The starting design is an antibody Fv set against a bacterial thioesterase domain-containing protein, with the loops of its heavy chain (HC) and light chain (LC) resting mainly on target loops and a neighboring helix.

Target sequence: MISHDHLVKIYYKDVDQMGIVYYSRYLEYFEASRTELLASIGLGVTDIEKNGIILPVISSHCEYSRGAKFEQKITVRSKISSIPRSRLHIDYYVFLNNEREILVSGYTEHAFINDKGVAVRAPKMILDCFRQEGLVAIGK

Starting design: VH: QVQLVQSGAEVKKPGASVKVSCKASGYTFTDYIINWVRQAPGQGLEWMGDIGDDPRDTQYDKKFQGRVTMTRDTSISTAYMELSRLRSDDTAVYYCARSDDYTDYEDESIVWGQGTTVTVSS VL: DIQMTQSPSFLSASVGDRVTITCRASQGIGDYLAWYQQKPEKAPKRLIYAASNLQSGVPSRFSGSGSGTEFTLTISSLQPEDFATYYCQQNAGVTDTFGQGTKLEIK

In silico complex, binder last:
């Protein structure tokens, strides 16, 4: 598996009326974390798009166990456990700086779409990046 | 050594359903996908769909969408293809085939089942 | 929605002939193209994967070429055991698609 830790400090702009991070902000933190993860293996957004592929999110999921508060520092870990086939699945874990307890967890599912708007399987250039990191298909 | 053994021939009436099994042996079942391909008498190969280790990643050809269900039971290394609302033009030989679906760059043999003849007679 | 068009549908040739079969994709598929041979009452056998890579155990008289939308299977010197039906298959899309087939018969 490969993973990336994105660090976020919580400011007033992140917090809702209940004094905790507004639930939809975590999707923004997920996006930042996965963008950094993919870039770290040669799959920056620009690199993927130059090859005629986009990766739209087709579903997302969040489980909220505990809120994060103003001035807290959180780690947003993105994780890819296997080579994609027709979908890229990314898991996310949010925790306070180096703590074991997870505040929020979730995932996103992404399609691969070509420049004709057609869904495709993960192209070779993408698979090669994952294989270079030692990833294999789930159950392989 | 690697082998796919399919269930026996079926004769069905229009409107019925058929469920073909494909039992795998000689490899780690969850490491590969199972494709289903059919061939009507005197016709070409027709890809129906596939199923991999992740059930979220099951794919069907549009012409079978809504009539086909592909499943698997990893405890007995068996894949299934069920086709409902059968009609006479569903008469065909139905094959299962094991493949590597991510790159198609590997020199790994595609293993085919022996085929299952399904006859839909009015 | 990726369509594969194979030509010719039918080909008559003699032992020793050089034979060429063409497959065209409705859109670019890179090199995600395989070639299959099928003999009567048998399951298909893959000859070529990734457009040009020869499967182990397949005679070297078979070769594949092309990328993008145009692909070619070539048999450099036809043998008696090569009389069969040939299919291309794309696997770039989320669904696989076969060409309609080329039946190769002895002249």

Every structure and binding outcome here comes from computation rather than experiment. Numbering is sequential along each chain, and residues without an HC or LC label belong to the target. At the start, binder aspartates pair with Arg85 and Arg121, CDR-H3 reaches the helix around Leu127, and CDR-L3 runs alongside Ala119 to Arg121. Each trial is compared with the parent, the best design so far.

Trial 1 makes HC D31Y in CDR-H1, where the aspartate lies against Gly139 and Lys140 and forms backbone hydrogen bonds to them. Next to the parent, the variant is predicted to bind about equally well. Tyrosine keeps the packing without the hydrogen bonds, suggesting that they matter little. The parent is unchanged.

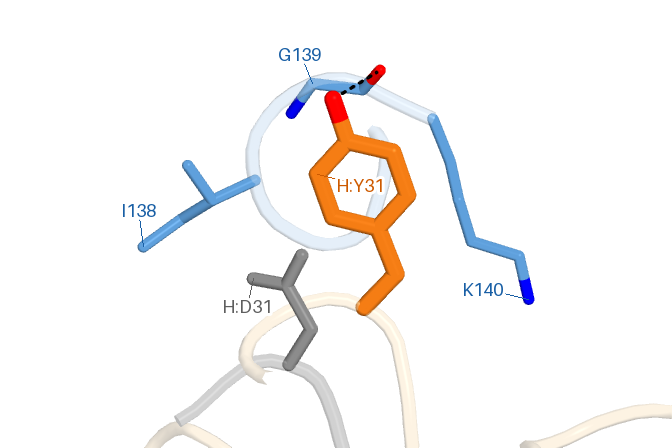
HC D31Y beside Ile138, Gly139 and Lys140, with the old side chain gray, the new one orange and target residues blue. Each close-up shows one of several predicted models, with close polar atoms joined by dashes; only those that persist from model to model count as bonds in the text.

Trial 2 combines HC D100N + LC A92Y. The CDR-H3 aspartate forms a salt bridge with Lys140, and the CDR-L3 alanine bonds backbone to backbone with Arg121. The pair improves predicted affinity and is carried forward. The asparagine has no lasting contact, while the tyrosine keeps the backbone bond, hydrogen-bonds to Asn114 and covers Val120. The ring plausibly supplies the gain, but neither substitution is tested alone.

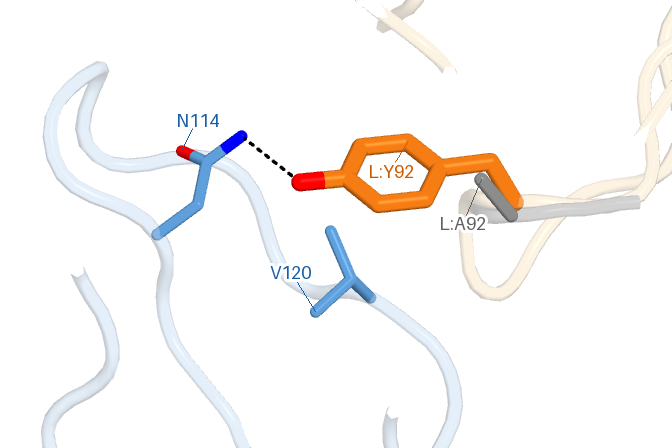
LC A92Y with Asn114 and Val120.

Trial 3 makes LC G93Q in CDR-L3, where glycine only grazes Ala119, Val120 and Arg121. The variant's computed affinity is higher than the parent's, and it becomes the new parent. Glutamine packs against Val118 and makes a backbone hydrogen bond to Arg121, probably seating the loop more closely along this stretch.

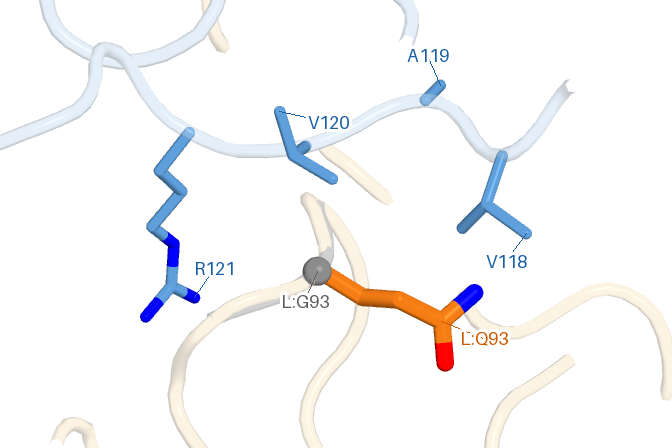
LC G93Q with Val118, Ala119, Val120 and Arg121.

Trial 4 combines HC R56G + LC D96W. The CDR-H2 arginine packs and hydrogen-bonds with His89 and pairs with Glu109, while the CDR-L3 aspartate pairs with Arg121. The predicted effect on binding is strongly unfavorable, and the pair is dropped. The variant cannot be placed reliably, so its contacts are unknown. Lost charge pairing and a bulky indole near Arg121 could both contribute.

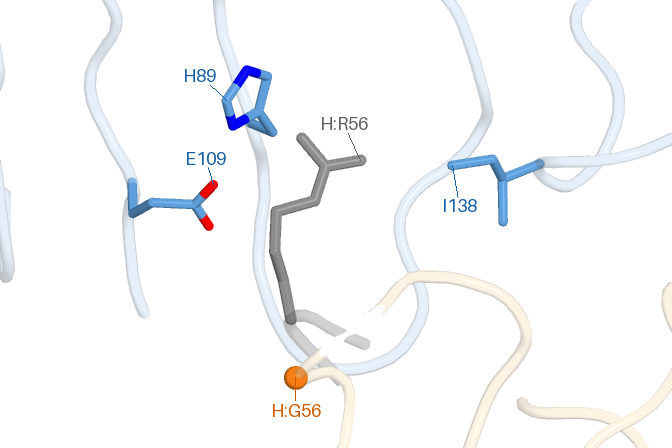
HC R56G with His89, Glu109 and Ile138, the variant laid onto the parent's pose.

Trial 5 makes LC Y32N in CDR-L1, replacing a tyrosine that hydrogen-bonds to the Lys124 backbone. Swapping in asparagine is expected to leave about as good a binder, so the parent stays. The shorter side chain makes no persistent contact, which suggests that this bond is dispensable.

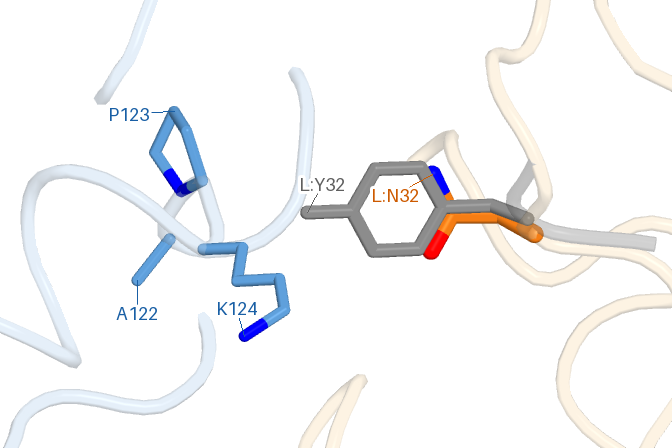
LC Y32N with Ala122, Pro123 and Lys124.

Trial 6 combines HC D101Y + Y102L in CDR-H3. The aspartate brushes Arg85, Ala137 and Lys140. The tyrosine packs against Ile83, Pro84, Arg85 and Leu127 and hydrogen-bonds to the Ile83 and Pro84 backbone. With both substitutions, the binder is modelled to hold the target about as firmly, and neither is retained. HC Tyr101 now meets Ile83, Arg85 and Ala137, while HC Leu102 keeps only the packing with Ile83 and Leu127. A gain at one position may offset a loss at the other.

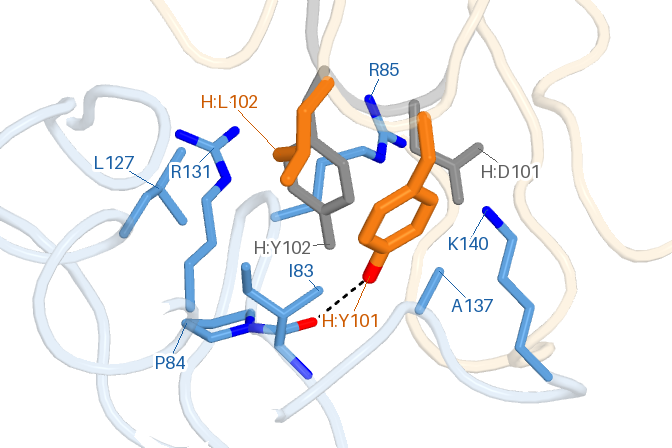
HC D101Y + Y102L with Ile83, Pro84, Arg85, Leu127 and Ala137.

Trial 7 makes HC D50L in CDR-H2, where the aspartate forms salt bridges with Arg85 and Arg121. Relative to the parent, the variant is predicted to bind worse and is set aside. Leucine only skims Arg85. A nonpolar side chain cannot balance the arginines' charge, which likely explains the decline.

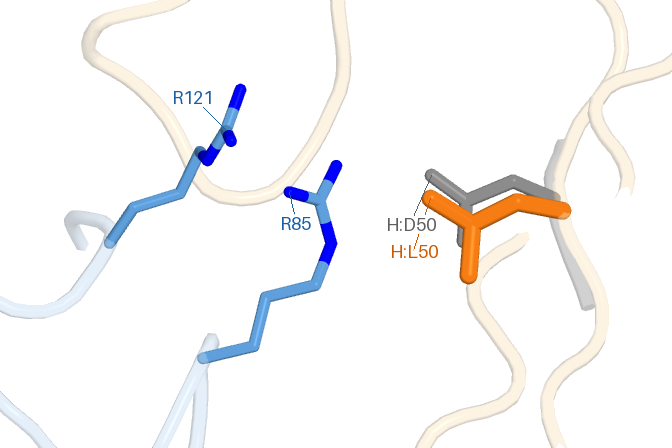
HC D50L with Arg85 and Arg121.

Trial 8 combines HC D104M + LC N91Q. The CDR-H3 aspartate pairs with Arg131, and the CDR-L3 asparagine lightly touches Arg121. The pair weakens predicted affinity and is not kept. Both new side chains make only glancing contact with Arg121. The lost salt bridge is a plausible cause, although the substitutions are not separated.

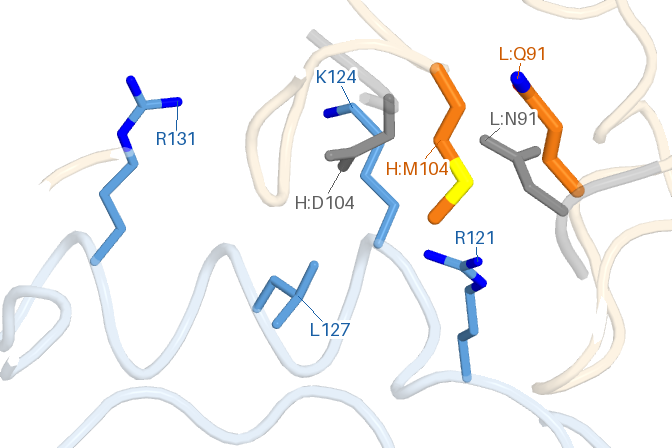
HC D104M + LC N91Q with Arg121, Lys124, Leu127 and Arg131.

Trial 9 makes HC Y105Q in CDR-H3, where the tyrosine lies along Lys124, Asp128 and Arg131 of the helix and hydrogen-bonds to Asp128. Computed affinity is about the same as that of the parent, which stays. Glutamine scarcely reaches Arg131, so the ring's helix contacts appear to add little.

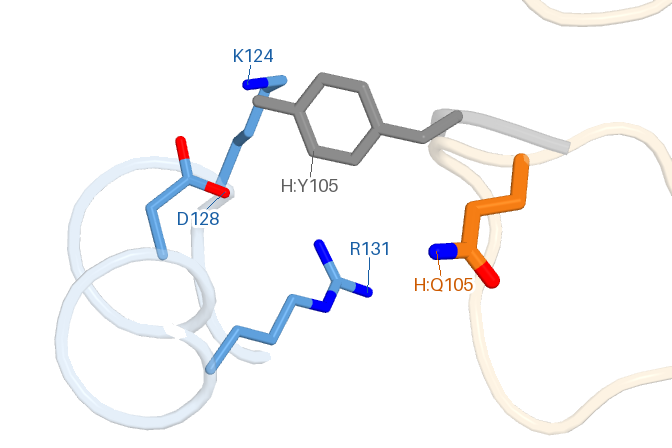
HC Y105Q with Lys124, Asp128 and Arg131.

Trial 10 makes HC R56G alone, removing the side chain that engages His89 and Glu109. The modelled effect on binding is unfavorable, and arginine is retained. Glycine holds no stable contact, so the lost pairing or a looser loop may be responsible. The decline is smaller than in trial 4, implying that LC D96W adds harm there.

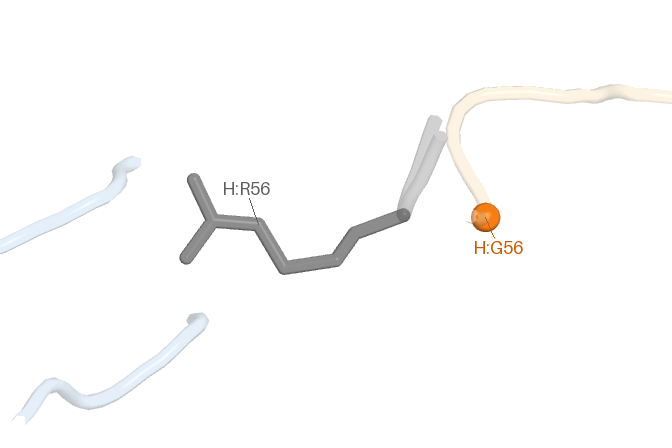
HC R56G, with the parent laid onto the variant's pose and no target residue near enough to draw.

Trial 11 makes HC D101Y alone, replacing the aspartate that sits loosely by Arg85, Ala137 and Lys140. Swapping in tyrosine is expected to give a stronger binder, and the variant becomes the parent. The ring packs against Arg85 and Ile138, probably filling space that aspartate leaves open, and HC Tyr102 gains a hydrogen bond to the Ile138 backbone. By comparison, HC Y102L appears to cancel this benefit in trial 6.

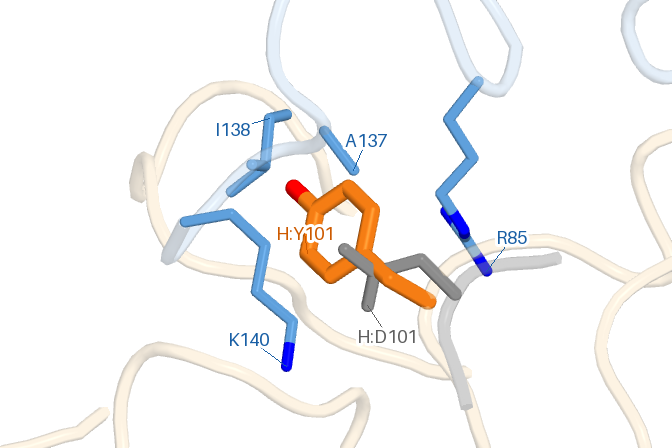
HC D101Y with Arg85, Ala137, Ile138 and Lys140.

Trial 12 makes HC Y105W, at a tyrosine that in this parent only grazes Arg131. With tryptophan, the binder is predicted to hold the target about as firmly, and the parent stands. The indole rests on Arg131, Ala137 and Lys140, but these added contacts bring no evident benefit.

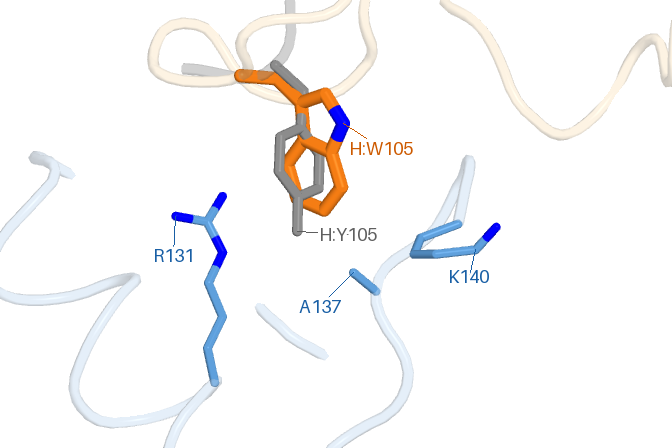
HC Y105W with Arg131, Ala137 and Lys140.

Trial 13 makes HC Y101W, enlarging the ring that lies against Arg85 and Ile138. Next to the parent, the variant is computed to bind about equally well, so tyrosine stays. The pose shifts, and tryptophan adds packing with Ile83 and Leu127 and a hydrogen bond to the Ile83 backbone. HC Tyr102 loses its own hold on Ile83, so the rings may simply trade contacts.

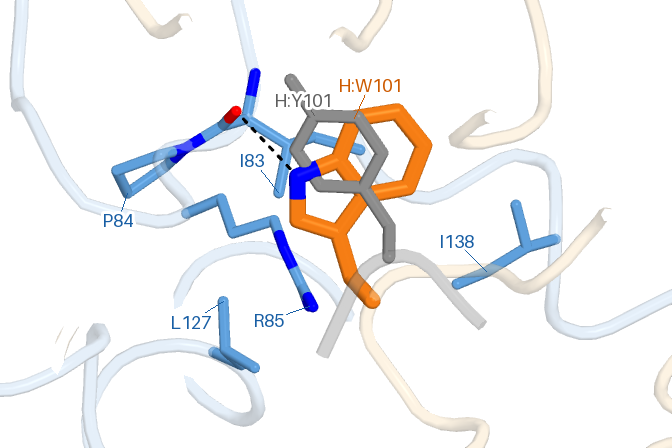
HC Y101W with Ile83, Pro84, Arg85, Leu127 and Ile138, the parent laid onto the variant's pose.

Trial 14 makes HC D31S, where the aspartate now rests against Gly139. The substitution leaves predicted affinity essentially as is and is not adopted. Serine hardly touches Gly139, and together with trial 1 this suggests a tolerant position.

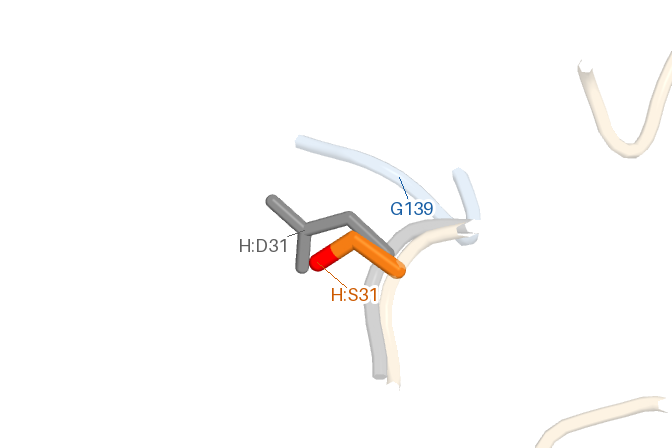
HC D31S with Gly139.

Trial 15 makes HC Y105G, removing the ring that brushes Arg131. Modelled affinity is about the same as the parent's, and the parent is kept. Glycine makes no sustained contact, consistent with a side chain here contributing little whatever its size.

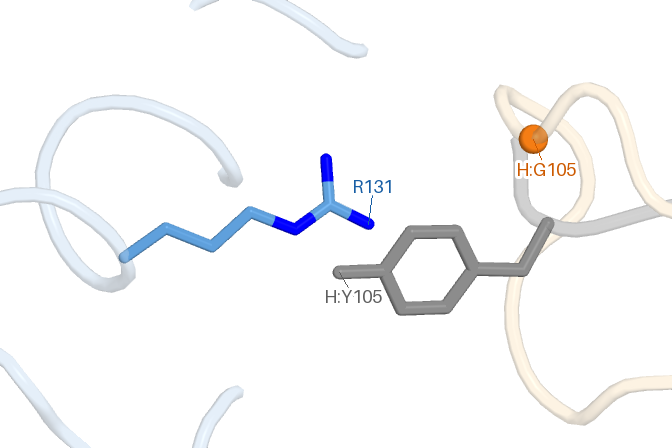
HC Y105G with Arg131.

Trial 16 makes HC Y102N. The tyrosine packs among Ile83, Arg85, Leu127 and Ala137 and hydrogen-bonds to the backbone of Ile83 and Ile138. The predicted effect on binding is strongly unfavorable, and tyrosine stays. Asparagine offers only a hydrogen bond to Arg131, and the salt bridges of HC Asp57 and HC Asp104 are lost. This largely nonpolar patch seems to need hydrophobic bulk, which leucine partly supplies in trial 6 and asparagine does not.

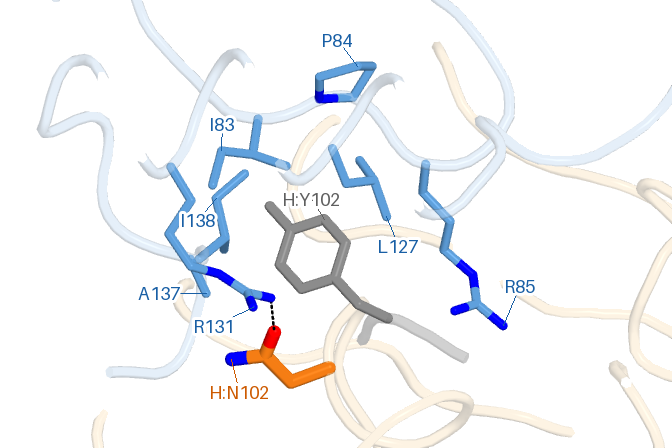
HC Y102N with Ile83, Arg85, Leu127, Arg131, Ala137 and Ile138.

Trial 17 makes LC Q93Y, replacing the glutamine that contacts Val118 and makes a backbone hydrogen bond to Arg121. Swapping in tyrosine is expected to leave a weaker binder, so the parent stays. Tyrosine keeps those contacts and adds Val120, but LC Gln27 and LC Tyr92 lose their hydrogen bonds to Asn114. The ring may disturb its neighbors at a cost greater than its own gain.

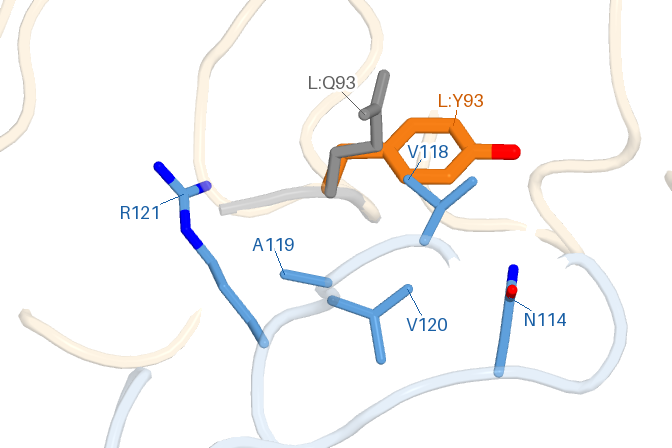
LC Q93Y with Asn114, Val118, Ala119, Val120 and Arg121.

The best design overall is the trial 11 variant, which carries HC D100N + D101Y and LC A92Y + G93Q. It is predicted to bind far better than the starting design, and its interface is modelled with confidence.

Final design: VH: QVQLVQSGAEVKKPGASVKVSCKASGYTFTDYIINWVRQAPGQGLEWMGDIGDDPRDTQYDKKFQGRVTMTRDTSISTAYMELSRLRSDDTAVYYCARSNYYTDYEDESIVWGQGTTVTVSS VL: DIQMTQSPSFLSASVGDRVTITCRASQGIGDYLAWYQQKPEKAPKRLIYAASNLQSGVPSRFSGSGSGTEFTLTISSLQPEDFATYYCQQNYQVTDTFGQGTKLEIK

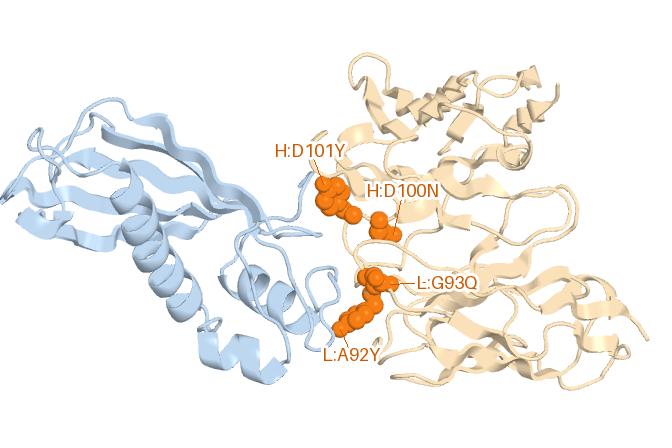
The final complex, with the target pale blue, the binder pale orange and side chains that differ from the start as orange spheres.

The predictions favor a binder that meets this target's arginines with acids and its nonpolar loop surfaces with rings. HC Asp50, pairing with Arg85 and Arg121, is the best-supported acid, while the case for LC Asp96 and HC Asp104 rests on paired substitutions. HC position 102 favors tyrosine, which combines packing around Ile83 and Leu127 with hydrogen bonds to the target backbone. HC position 101 favors tyrosine or tryptophan against Arg85 and Ile138, and HC position 56 favors arginine over glycine. Along Val118 to Arg121, the preferred residues are LC Gln93 and, less certainly, LC Tyr92.

HC positions 31 and 105 and LC position 32 tolerate the substitutions tried. The predictions disfavor replacing the arginine-paired acids with hydrophobic residues, putting a small polar side chain at HC position 102, and placing a bulky tyrosine at LC position 93.